Biochemist: The target is a NIPSNAP protein from Actinomycetes, possibly just one domain of it.

Its sequence: MAALPETPRPADAPERTTFMRRYTLDPALADEFVSFLTKRVIPAREERGFTVESIWLSDGKDELTWFVSRFGDREEFAEAERAWEDSPERAEIFTDAPAYVTGKDLRAVTRLS

The starting minibinder, of 77 residues: DELIEEYAREEGMSEEEVREMLRRYAAEYVEYRRVLGLEMSEEEAEAELMRRAYRPYKGGSAARAFAQLAQYYLIPI

Computed backbone of the complex, before any changes:
Amino acid sequence: MAALPETPRPADAPERTTFMRRYTLDPALADEFVSFLTKRVIPAREERGFTVESIWLSDGKDELTWFVSRFGDREEFAEAERAWEDSPERAEIFTDAPAYVTGKDLRAVTRLS
Amino acid sequence: DELIEEYAREEGMSEEEVREMLRRYAAEYVEYRRVLGLEMSEEEAEAELMRRAYRPYKGGSAARAFAQLAQYYLIPI
């Protein structure tokens, strides 16, 4: 059995960057938005190294909160985010997408559990 | 700019009103970039938003281009 790689990362642990993302939704479109997110957006983001840690919808369906992470520091996350935003795949996915979201809040966060 | 003129025409707005709307979007985009730790001028943000709006405009309409801008490029999904 071959020896495991020993090249440690700086600080001896992989760094992950996580952003909490919270959207204000039109409740009438919320279920469609969740389907759009889970069937189209999330798979495409996962191909780009993003991990969706969890997704939460408010009881009134007017607010969705999700946690998206990626290996690397904030600058690496921002570069990957720009690459996603600029990708032809994203443009295709969002062609003809309804206006699901009317507000946003984003914060860098640390996972504790 | 052809995209701004067409949107103004479609929506019954002046070109100045459309440019003011775009400046508000650019300011919001700068704030979003700051949360990510990336600095960007409002001028750079406006140019970037116009570049992104042009892509769906070529395949559709000015109204769709600006709707997508407001809904999906300013709100990172």

What is the site like?

Structural biologist: It combines a hydrophobic pocket, lined by target Y23, F33, V41 and F94, a nonpolar patch around F19, F77 and L106, and a charged helix bearing E81, R82, E85 and D86. All structures and outcomes here are computed, not measured.

Biochemist: Each round is compared with the working design, the best so far. How do the binder swaps E28Y and R51H fare?

Structural biologist: They are inferior by the score. Binder E28, in helix 2, starts with a salt bridge to target K104, while binder R51 has no stable partner. Losing the bridge may matter, but the variant cannot be placed reliably.

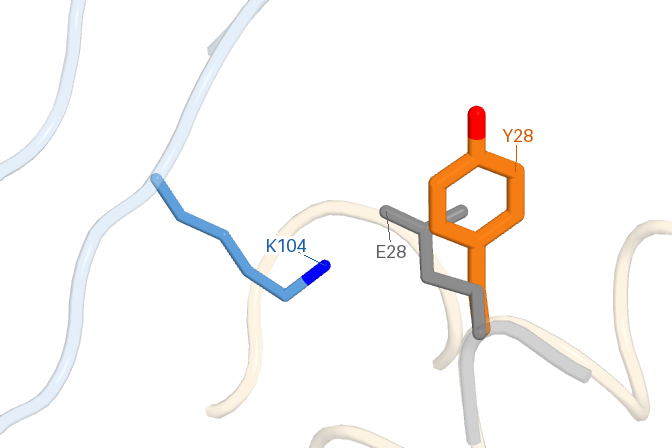
Binder E28Y near target K104, with the old side chain gray, the new one orange and the target blue. These views use one predicted model apiece and draw its polar contacts as dashes; a bond that most other predictions lack is treated as absent in the text.

Biochemist: What about V35I with I75A?

Structural biologist: The score is essentially level, so neither is kept. Binder I35 retains target F19, loses L106 and gains a backbone hydrogen bond to R74. In the binder's tail, the small A75 still touches target Y23 and V101 but no longer reaches K104.

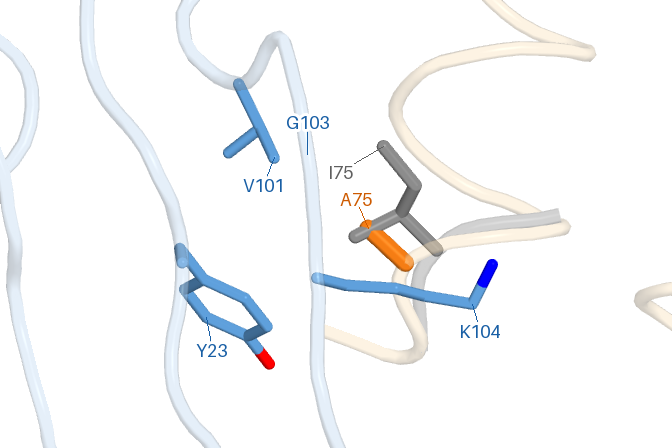
Binder I75A with target Y23, V101 and K104.

Biochemist: And L38E, in the loop after helix 2?

Structural biologist: It is superior by the score and becomes the working design. Glutamate keeps leucine's contact with target A78 and adds a salt bridge to R82, a plausible source of the gain. Binder R33 also pairs with target E85.

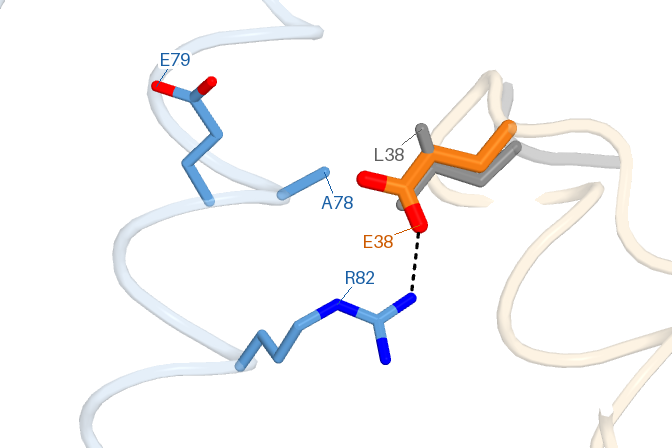
Binder L38E with target A78, E79 and R82.

Biochemist: Next come R33W, V35I, R52K and Y72H together.

Structural biologist: By the score the set is superior, and all carry forward. Binder W33 gives up arginine's bridge to target E85 but lies against A78, E81 and R82, removing a positive charge beside R82. Binder I35, K52 and H72 largely preserve their predecessors' contacts. Reduced repulsion may help, though no swap is isolated.

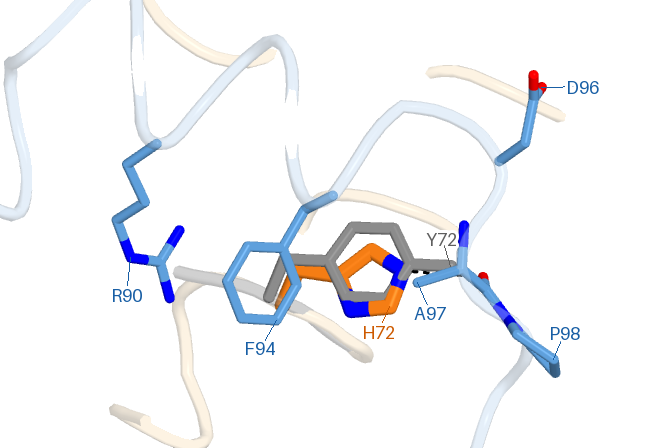
Binder Y72H with target R90, F94 and A97.

Biochemist: How does I35R with K52R turn out?

Structural biologist: Far inferior by the score. Binder R35 trades packing against target L106 for a hydrogen bond to its backbone and a bridge to D105, and sits near positive R107. Binder R52 keeps the bridges to target E85 and D86, so suspicion falls more on I35R.

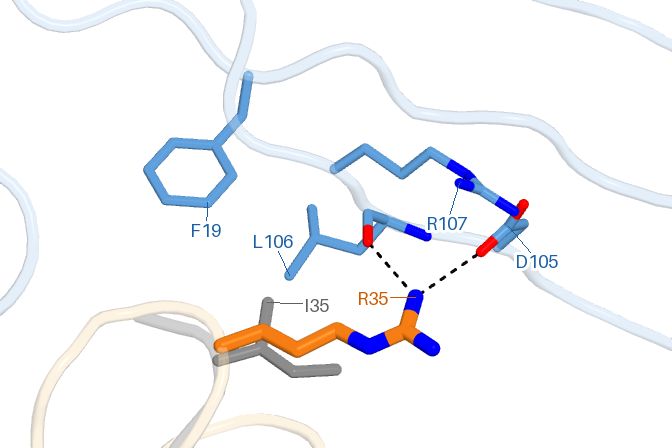
Binder I35R with target F19, D105, L106 and R107.

Biochemist: What follows from Y29H, I35F, L36F and E48S?

Structural biologist: A design inferior by the score. Both phenylalanines find nonpolar partners, including target F19. However, binder H29 loses tyrosine's packing against target E85, and binder S48 loses glutamate's bridge to target R82. Those losses may outweigh what the larger rings offer.

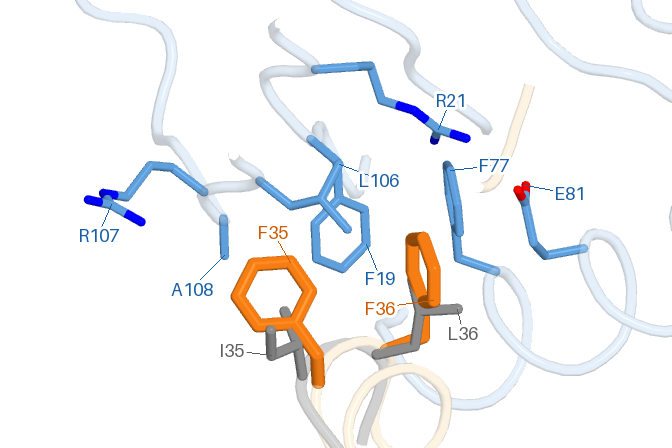
Binder L36F and I35F with target F19, F77, E81 and L106.

Biochemist: And W33F, G37I, E38R and I77F?

Structural biologist: That combination is far inferior by the score, with no trustworthy placement on the target. Arginine replaces the binder glutamate that pairs with target R82, and phenylalanine might crowd the pocket holding binder I77. Both explanations are conjecture.

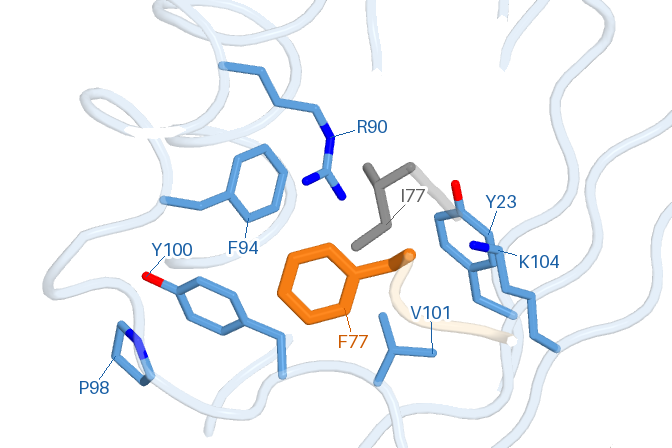
Binder I77F with target Y23, R90, F94 and V101.

Biochemist: What does P56H do, in helix 3?

Structural biologist: It is far superior by the score and joins the working design. Proline has no lasting target contact, whereas histidine rests against target A91, and binder Q68 gains a hydrogen bond to the backbone of target F94. Proline often disrupts helices, so its removal may also help.

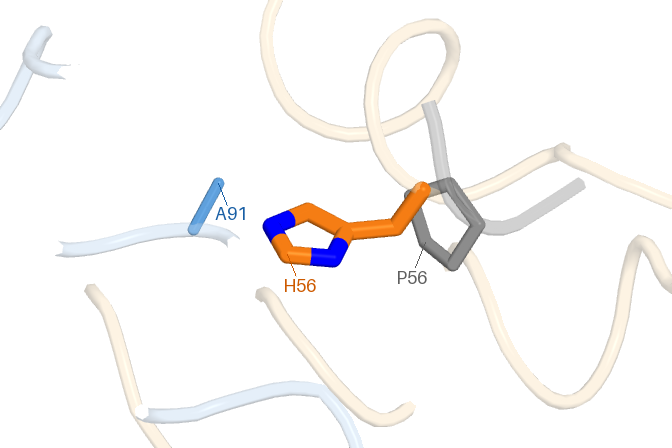
Binder P56H with target A91.

Biochemist: How about P76D and I77V, in the tail?

Structural biologist: By the score they are far inferior. Binder D76 gives up proline's packing against target K104 and brings negative charge near E81 and E85. Binder V77 stays in the pocket but loses the backbone hydrogen bond to target R45. Repulsion and a looser fit could both contribute.

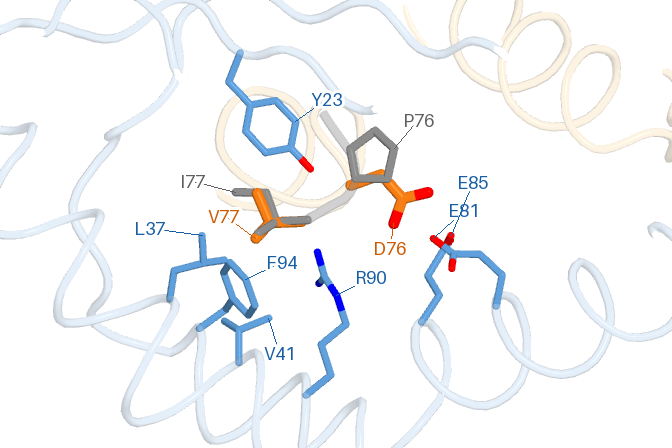
Binder I77V and P76D with target Y23, V41, E81, E85 and F94.

Biochemist: And R64S, in helix 4?

Structural biologist: The score is about unchanged, and binder R64 stays. Serine loses the bridge to target D96 and the hydrogen bond to the backbone of T95, suggesting that these add little to predicted binding.

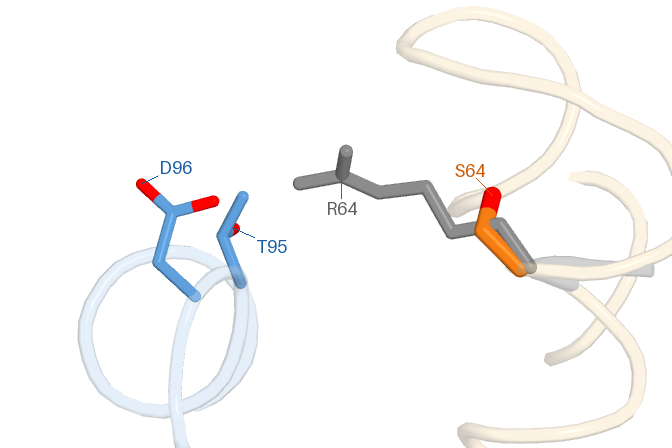
Binder R64S with target T95 and D96.

Biochemist: What happens with I77D?

Structural biologist: It is far inferior by the score. Isoleucine nestles among target Y23, F33, V41 and F94, with backbone hydrogen bonds to R45 and W84. Aspartate holds none of these, probably because burying a charge among nonpolar side chains is costly.

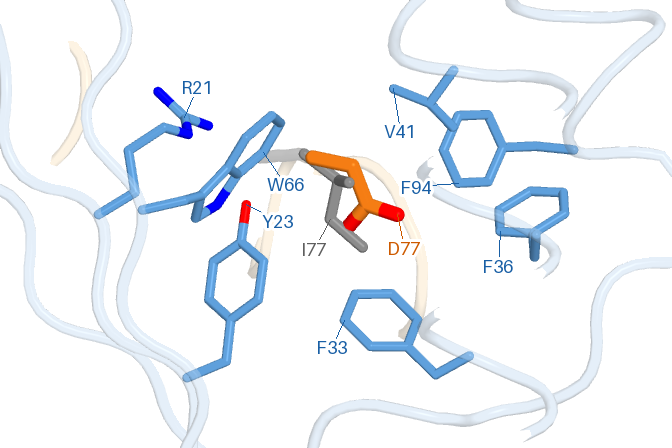
Binder I77D with target Y23, F33, V41 and F94.

Biochemist: Where does L74Q land?

Structural biologist: Inferior by the score. Binder L74 makes a backbone hydrogen bond to target K104, which glutamine only grazes. Binder P76 also loses target K104, and binder I77 loses target V41, so leucine may help position the whole tail.

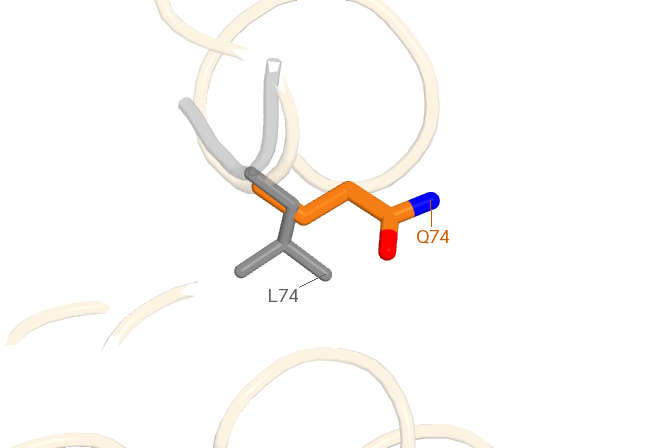
Binder L74Q, with no target residue near enough to draw.

Biochemist: And I75V, next door?

Structural biologist: It roughly ties by the score, so isoleucine remains. Valine keeps target Y23 and V101 while losing T102 and K104. As with the earlier alanine, the extra reach seems dispensable.

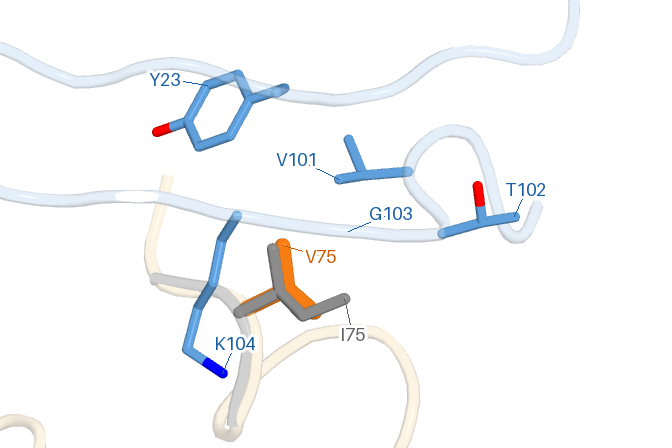
Binder I75V with target Y23, V101, T102 and K104.

Biochemist: What comes of E38Y with I77L?

Structural biologist: The pair is superior by the score and is carried forward. Binder Y38 lies against target R82 instead of forming a salt bridge, and leaves A78; aromatic rings often suit arginine's flat charged group. Binder L77 keeps target Y23, F33, F94 and R45 but loses V41 and W84. Elsewhere, binder Y32 gains a hydrogen bond to target R21. These mixed changes do not reveal which swap helps.

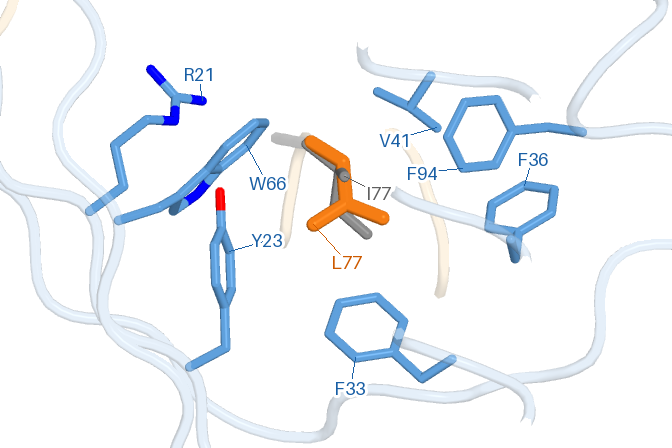
Binder I77L with target Y23, F33, V41 and F94.

Biochemist: How do E28Q and L77E compare?

Structural biologist: They are far inferior by the score. Binder position 28 now has no persistent target partner with either residue. Binder E77 loses leucine's pocket contacts, and binder L74 loses its bond to target K104. The parallel with I77D points to the acidic side chain.

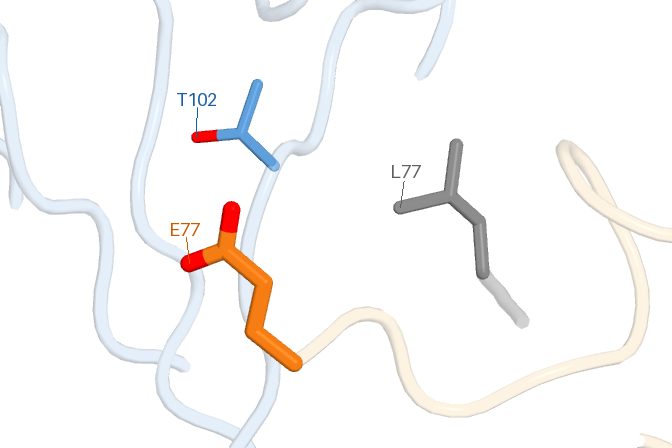
Binder L77E near target T102, with the old binder laid onto the new pose.

Biochemist: And W33R with L36R, in helix 2?

Structural biologist: The result is far inferior by the score. Both arginines form salt bridges with target E85, but tryptophan's packing disappears and binder R33 sits near positive target R82. Binder R36, although also paired with target E81, loses leucine's contacts with F19 and F77. Charge pairing apparently cannot replace that packing.

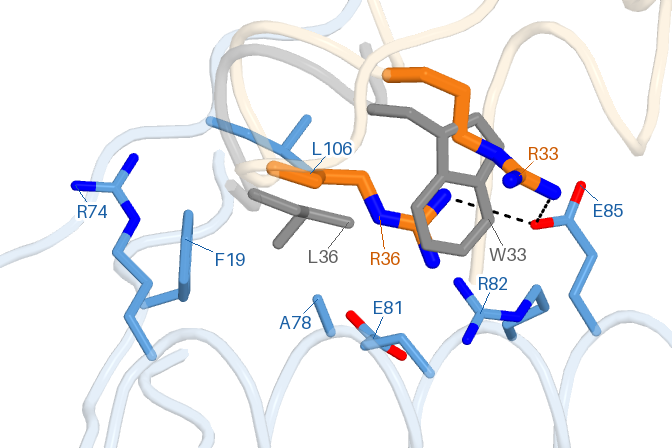
Binder L36R and W33R with target F19, E81, R82 and E85.

Biochemist: Which design is best overall?

Structural biologist: The one carrying R33W, V35I, L38Y, R52K, P56H, Y72H and I77L relative to the start. It is far superior to the start by the score, and its interface is confidently predicted.

Its sequence: DELIEEYAREEGMSEEEVREMLRRYAAEYVEYWRILGYEMSEEEAEAELMRKAYRHYKGGSAARAFAQLAQHYLIPL

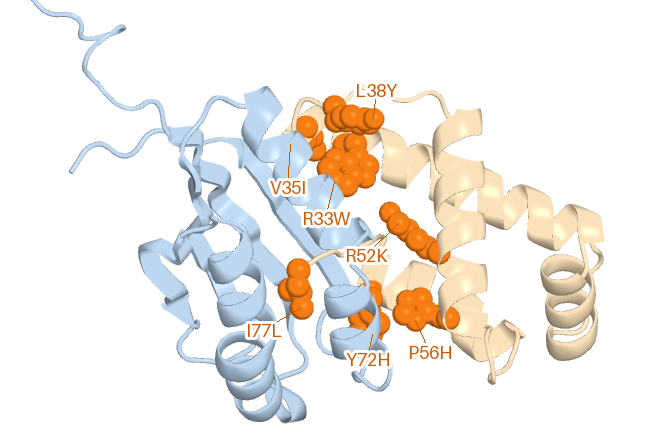
The final complex, with the target pale blue, the binder pale orange and side chains that differ from the start as orange spheres.

Biochemist: So what does this target want from a binder?

Structural biologist: The predictions favor leucine or isoleucine at binder position 77 for the hydrophobic pocket, with L74 and P76 supporting the tail's backbone hydrogen bonds. On binder helix 2, they favor aliphatic residues at 35 and 36 for the nonpolar patch and tryptophan at 33 against the charged helix, though that evidence comes from combined swaps.

Near target R82, they favor glutamate or tyrosine at binder position 38. Binder helix 3 does best with histidine rather than proline at 56, and retains a positive residue at 52 facing target E85 and D86. Binder positions 64 and 75 tolerate smaller side chains.

They disfavor an acid at binder position 77 most clearly, and also combinations that put arginine at 35 or 36 or aspartate at 76. Trading nonpolar packing for salt bridges is not expected to strengthen binding here.